# Nanobody variants against a TUDOR domain protein

The target was the hypervirulence associated protein TUDOR domain-containing protein.

Target sequence: MSEPLEVGDRVSWNTPQGRTRGEVVAEKTRDFTHDGQKFTASQEEPAYLVQSEKSGATAAHQRSALRKLPHGGA

Starting nanobody, numbered sequentially rather than by an antibody scheme: QLQLVESGGGLVQAGGSLRLSCTASGSAEPMGWFRQGPGKEREFVAVIIFFGGRTYYVDSVKGRFTISRDNAKNTLYLQMNSLKSEDTAVYYCAALDTGYNVRTYWGKGTRVTVSS

Folding the sequences together gives this model.
Amino acid sequence: MSEPLEVGDRVSWNTPQGRTRGEVVAEKTRDFTHDGQKFTASQEEPAYLVQSEKSGATAAHQRSALRKLPHGGA
Amino acid sequence: QLQLVESGGGLVQAGGSLRLSCTASGSAEPMGWFRQGPGKEREFVAVIIFFGGRTYYVDSVKGRFTISRDNAKNTLYLQMNSLKSEDTAVYYCAALDTGYNVRTYWGKGTRVTVSS
């Protein structure tokens, strides 16, 4: 079970173009849509919106797809 | 219906400065600037992260552009210094709605023209 994330946490995740880094910009604790696609979320299994530092793009991911980064490092 | 109001574009000589503003009404929060030059795809310019105020820039503008946000006015700024002809573009403010229908809203853009 992974440590919960907070808004502002630095994270990394995989994209089709490779691994990227960015920050958590929102937490979702109920089902939602992102760009027309449905995502499941609950208080027990929240989803996170993340924003890439390289492209500015946002994506929705569950905790298991995100690696929390230590500040100042890789 | 989100209302994003951009301003501050114009004609400026190379080496000059401009300050862009973007004010959002409604639930979306302005967070980034993008631009589209003639015959090019829209590219990322700068973003400011909602809480911590961390900023990220495309390499070509680092040290020249500064993004900032006035939370009380829900207004995003882009201070553009040492402007170059390659900065000529329509600049778009982006706002993110983090409600149950997450999406990015775009302003209509403000034109920046940098002459030699």

All structures and effects on binding described here were predicted by computer, not measured.

## CDR3 near target T33, and the face near target Q51

The first mutant carried N101S, in the binder's CDR3 loop, where N101 hydrogen bonded to target T33. The predicted consequence was that binding held, and the starting sequence remained the working design. The shorter serine only grazed target T33, suggesting that the bond contributed little.

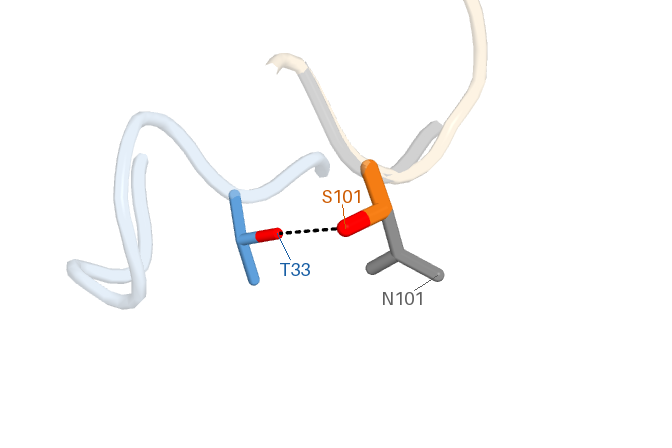
N101S beside target T33, with the old side chain gray, the new one orange and the target blue. Throughout, dashed lines are the polar contacts of just the one model drawn; only those that persist from model to model count as bonds in the text.

The next mutant combined M31Y with I49R. Binder M31 had just reached target Q51, while I49, in CDR2, lay against target E23 and Q51. The predictions indicated no real difference in affinity, and neither mutation was kept. Y31 packed against target Q51 and G56 and bonded to the latter's backbone. R49 met target E23, but binder R54 lost its salt bridge to that residue, so gains and losses may have cancelled.

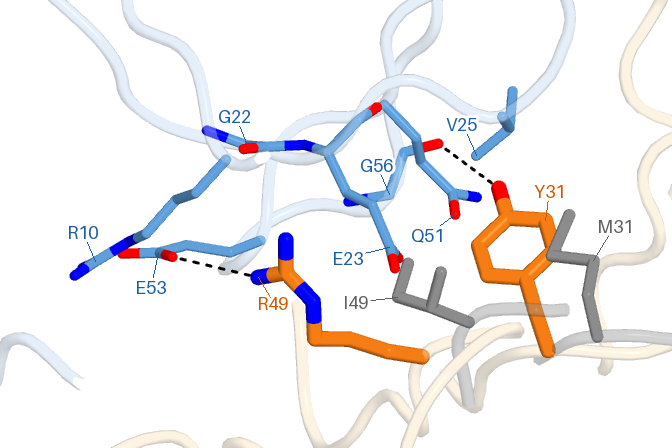
M31Y and I49R among target residues including E23, Q51 and G56.

V102Q replaced a valine that rested on target H34 and L49 and made backbone hydrogen bonds with target T33 and D35. With this mutation included, the binder was predicted to fall far short of the working design, which was retained. No reliable bound structure emerged, so the new contacts were unknown. A longer, polar side chain plausibly suited this nonpolar site poorly.

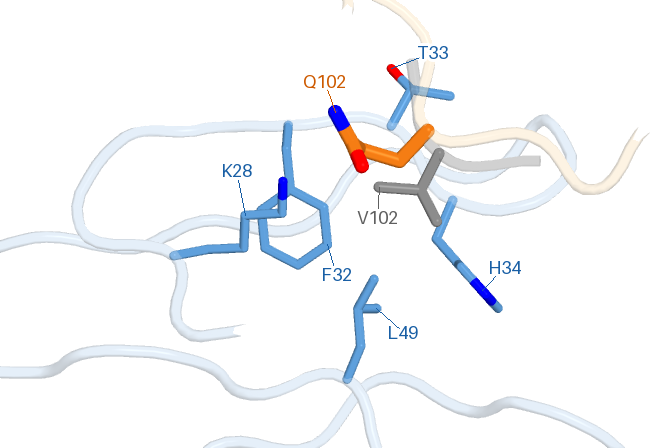
V102Q with target K28, F32, T33, H34 and L49.

## CDR2 and the other loops, around target G8, E23 and F32

G52R put arginine at a CDR2 position that had no consistent contact with the target. Its predicted effect was to strengthen binding, and the mutant became the working design. R52 lay against target G8. Elsewhere, binder P30 gained target V25 and Q51, and binder F34 gained target G56, although I49 left target Q51. The benefit could have come from the new side chain or from this wider adjustment.

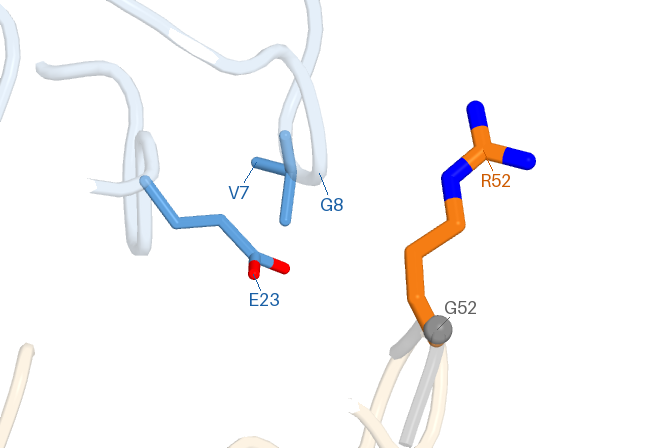
G52R near target V7, G8 and E23.

I49F and F51A were then made together. I49 had been touching target E23 and V25, and F51 target V7. Owing to the pair, the modelled complex strengthened, and both were carried forward. F49 extended its reach to target Q51 and E53, while the small A51 still touched target V7. Binder F44 and Y56 also engaged target E53. A broad ring at position 49 probably covered this surface better, but the shares of the two mutations could not be separated.

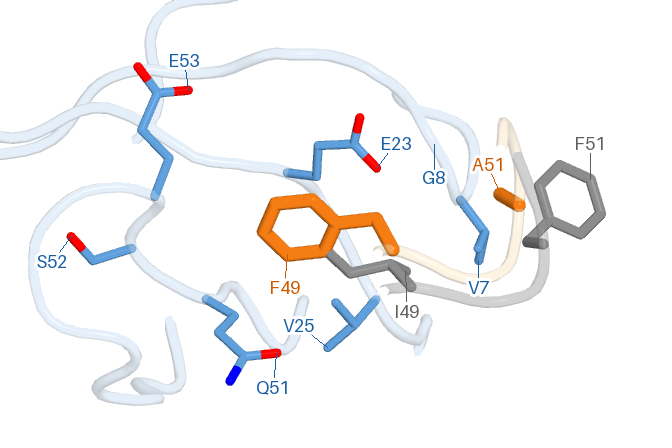
I49F and F51A among target residues including V7, E23, V25, Q51 and E53.

R52G was paired with Y100I. R52 had touched target G8 and bonded to its backbone, and Y100 had lain across target D31, F32 and T33. Where these mutations were made, predicted affinity slipped, so the working design stood. G52 made no lasting contact, and I100 kept only the backbone bond to target T33. Undoing the earlier gain at position 52 might alone have explained the decline.

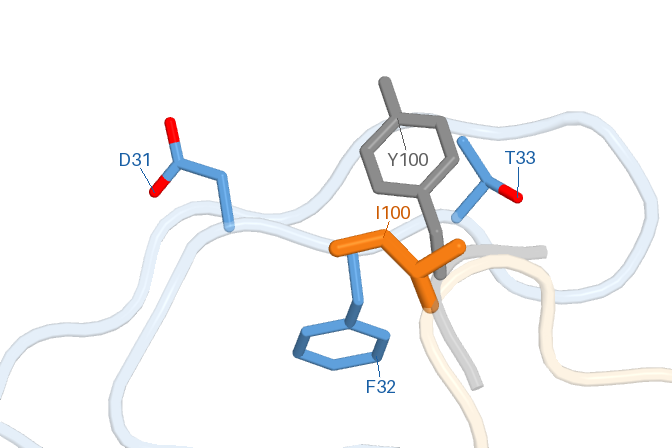
Y100I beside target D31, F32 and T33.

R52L and R54Q replaced both CDR2 arginines. Each had bonded to the backbone of target G8. R54 had also packed against target R10, bonded to target H71 and formed a salt bridge with target E23. The computed consequence was much worse binding, and the pair was dropped. L52 had no stable partner, and Q54 merely brushed target E23. Losing positive charge beside an acidic residue was a likely cause, though neither mutation was tested alone.

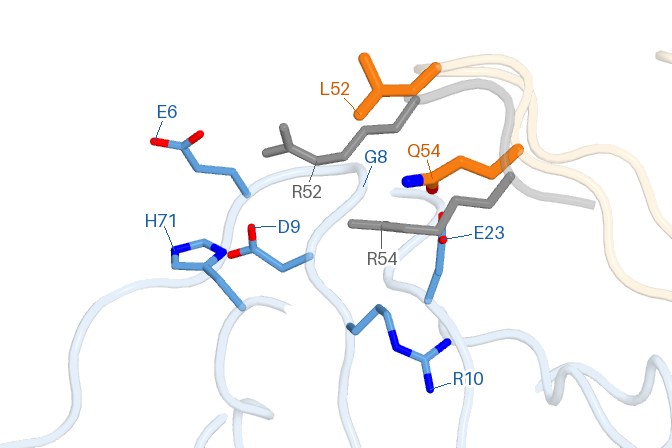
R52L and R54Q near target residues including G8, R10, E23 and H71.

## CDR1 and its neighbors at target Q51

P30S changed a CDR1 proline that by then had no regular contact with the target. The predictions pointed to a gain in affinity, and S30 joined the working design. Its hydroxyl could hydrogen bond to target Q51, as a proline side chain could not, and binder L96 gained target V25. The new bond, perhaps helped by a freer backbone, apparently outweighed losses elsewhere, including the bond from R52 to target G8.

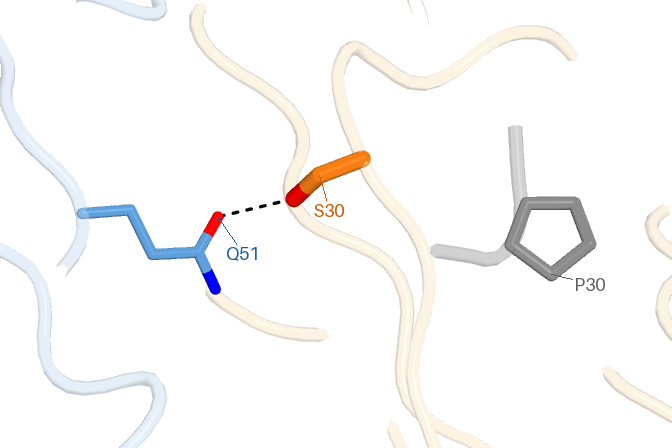
P30S beside target Q51, with the old binder laid onto the new pose.

F49R exchanged the ring spanning target E23, V25, Q51 and E53 for arginine. Carrying this mutation, the binder was expected to underperform the working design by a wide margin, and F49 stayed. R49 hydrogen bonded to target Q51 and the backbone of target S52 but no longer covered target V25 or E53. Arginine had been tolerated in place of isoleucine, alongside M31Y, so the loss probably reflected the ring's value more than a penalty for charge.

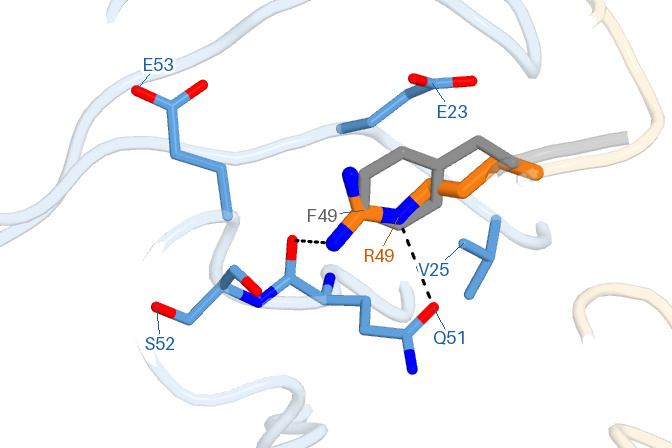
F49R with target E23, V25, Q51, S52 and E53.

S30M and Y100L altered the serine bonded to target Q51 and the tyrosine lying on target D31, F32 and T33. Their computed effect was to weaken binding greatly, and neither was adopted. M30 touched target Q51 without a hydrogen bond, while L100 retained only the backbone bond to target T33. The missing polar bond, the missing ring or both could have been responsible.

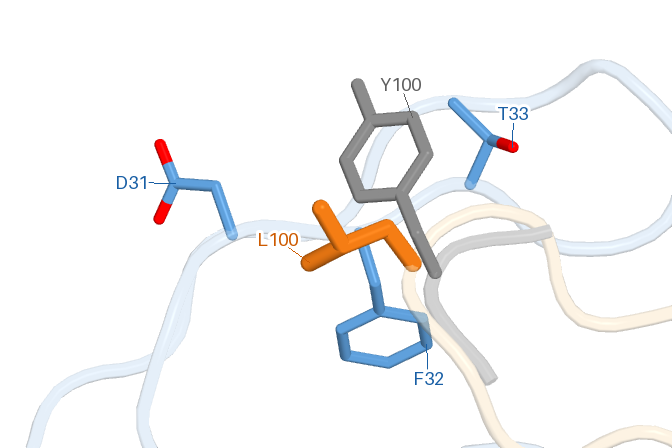
Y100L with target D31, F32 and T33.

## CDR2 positions 50 and 52

R52S shortened the arginine that now touched target G8 and formed a salt bridge with target D9. After this mutation, the modelled complex stayed about as strong as before, and R52 was left in place. S52 hydrogen bonded to target E23 instead. Arginine's advantage over glycine therefore seemed not to require a charge, since a small polar residue could find another partner.

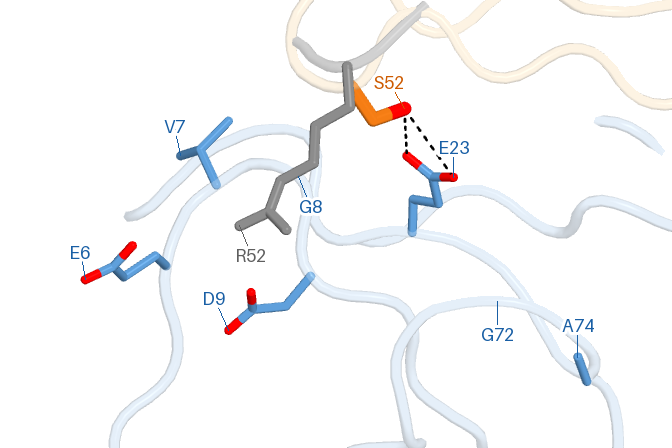
R52S among target residues including G8, D9 and E23.

F50M changed a residue with no persistent target contact. Predicted affinity was preserved, and the working design was unchanged. M50 likewise stayed clear of the target, which probably explained the tolerance.

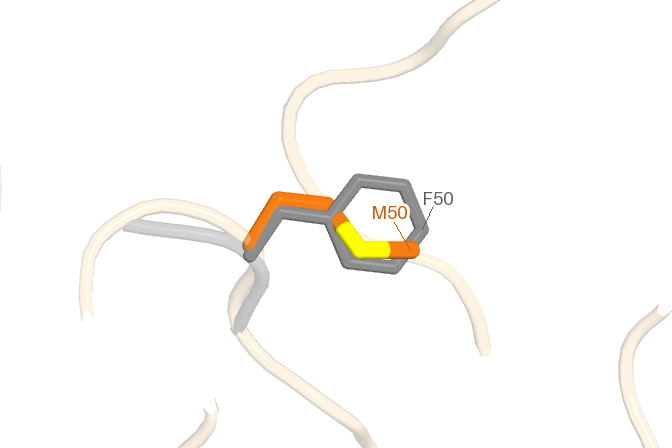
F50M, with no target residue near enough to be drawn.

## CDR3 against target H34 and L49

V102L enlarged the valine seated against target F32, H34 and L49. The predicted consequence was a steep drop in binding, so valine was retained. L102 kept those contacts and the backbone bond to target T33, and also reached target K28. Binder Y100 shifted its packing from target T33 toward target R30. These contacts did not explain so large a loss, though the site may have required valine's compact shape.

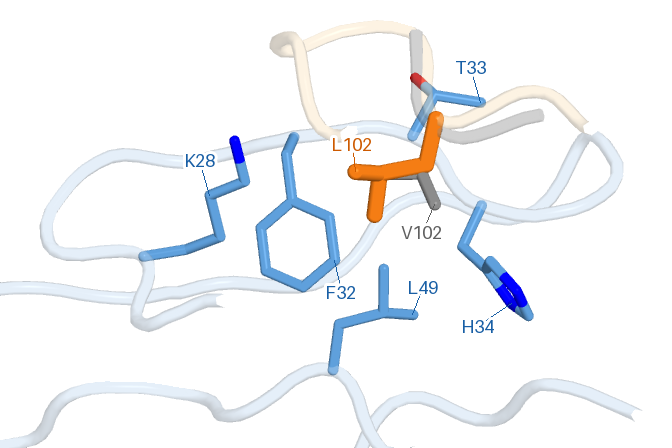
V102L with target K28, F32, T33, H34 and L49.

L96Y replaced a leucine resting on target V25 and T58. The computed reading was no real change in affinity, and L96 remained. Y96 added packing against target L49 and a hydrogen bond to target H34, while Y100 lost its packing against target T33. There appeared to be room for a ring here, but no net benefit from it.

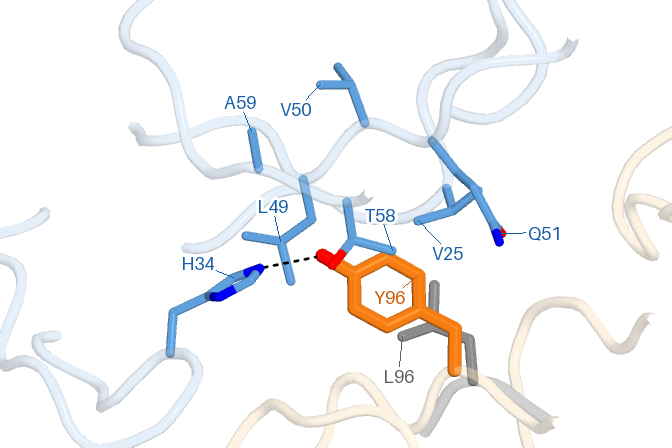
L96Y among target residues including V25, H34, L49 and T58.

## Across the loops, from target E23 to T33

E29D and N101D were made together. E29 had only skimmed target V25, and N101 had bonded to target T33. With both included, the binder was predicted to track the working design closely, and neither was taken up. Each aspartate reproduced its predecessor's contact, consistent with changes that largely preserved the local chemistry.

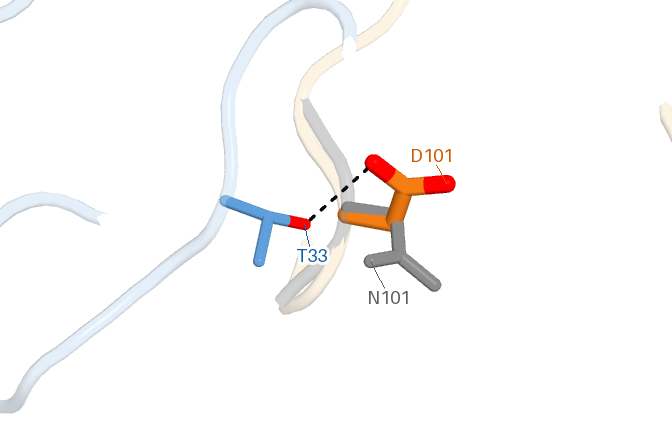
N101D beside target T33.

S30D and V47S changed the serine bonded to target Q51 and a valine in marginal contact with that same residue. Their effect was to weaken predicted binding, and both were discarded. D30 lay against target V25 without the bond to target Q51, while S47 remained peripheral. As with S30M, losing that bond was a plausible cause, but the accompanying mutation might also have contributed.

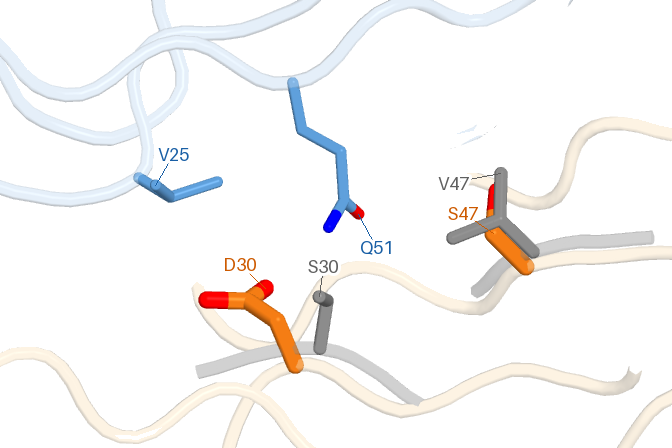
S30D and V47S near target V25 and Q51.

Y100F removed the hydroxyl from the ring on target D31, F32 and T33. The modelled complex remained about as strong, and tyrosine stayed in the working design. F100 still covered target D31 and F32 and kept the backbone bond to target T33. The ring thus seemed to supply packing that isoleucine and leucine had not, with little need for the hydroxyl.

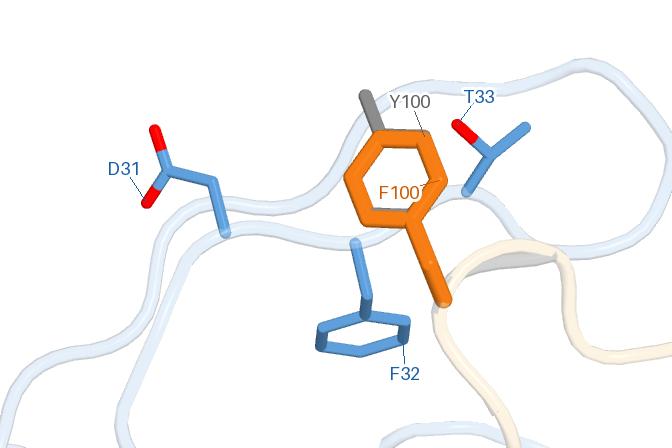
Y100F with target D31, F32 and T33.

F50M and R52S were next combined, replacing a phenylalanine with no steady partner and the arginine at target G8 and D9. Where both were made, computed affinity was maintained, and the working design stood. M50 again made no lasting contact, while S52 and binder Y56 bonded to target E23. The result agreed with those of the separate mutations.

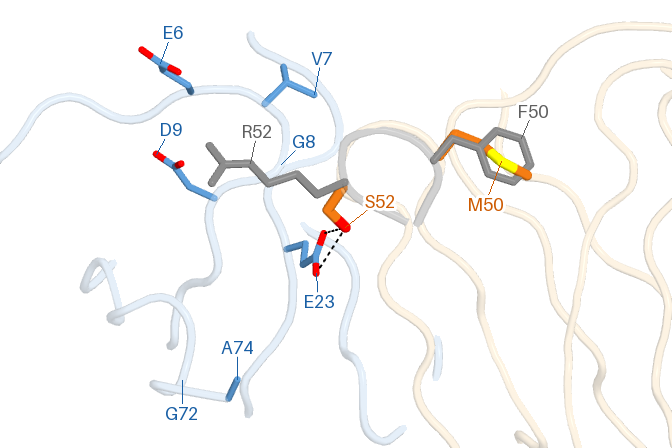
F50M and R52S with target residues including G8, D9 and E23.

G99S was paired with N101D. The backbone of G99 had bonded to target K28, and N101 to target T33. The prediction was that binding held, and the pair was not adopted. S99 scarcely reached target K28, but the backbone of Y100 took over that bond while leaving target F32 and T33. D101 bonded to target T33, including its backbone, so the loop may have compensated by trading contacts.

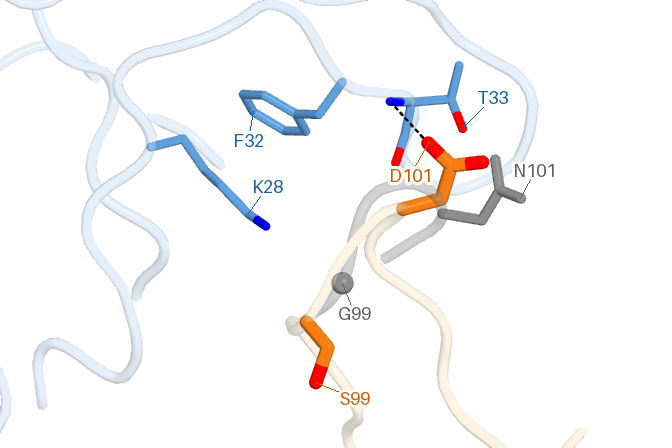
G99S and N101D near target K28, F32 and T33.

## The whole interface

The best design carried P30S, I49F, F51A and G52R. It was predicted to bind far better than the start, with a confidently modelled interface.

Final sequence: QLQLVESGGGLVQAGGSLRLSCTASGSAESMGWFRQGPGKEREFVAVIFFARGRTYYVDSVKGRFTISRDNAKNTLYLQMNSLKSEDTAVYYCAALDTGYNVRTYWGKGTRVTVSS

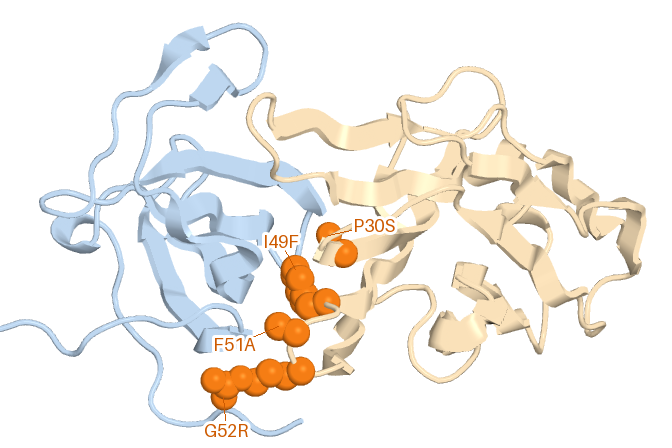
The final complex, with the target pale blue, the binder pale orange and side chains differing from the start as orange spheres.

The predictions favored an aromatic ring at binder position 49, spread over target E23, V25, Q51 and E53, and a small hydrogen-bonding serine at position 30 facing target Q51. Position 52 was served by arginine or serine, and alanine sufficed at 51. Arginine at 54, paired with target E23, appeared valuable, although that evidence came from a double mutant.

In CDR3, they favored compact valine at 102 against target F32, H34 and L49, and probably tyrosine or phenylalanine at 100. Backbone bonds to target K28 and T33 held this loop in the models, while framework F44 covered target E53 through G56. Binder positions 29, 50, 96, 99 and 101 tolerated the substitutions tried.

The clearest changes to avoid were glutamine or leucine at 102 and arginine in place of F49. Combinations that removed both CDR2 arginines, broke the bond from S30 or put an aliphatic residue at 100 were also predicted to weaken binding.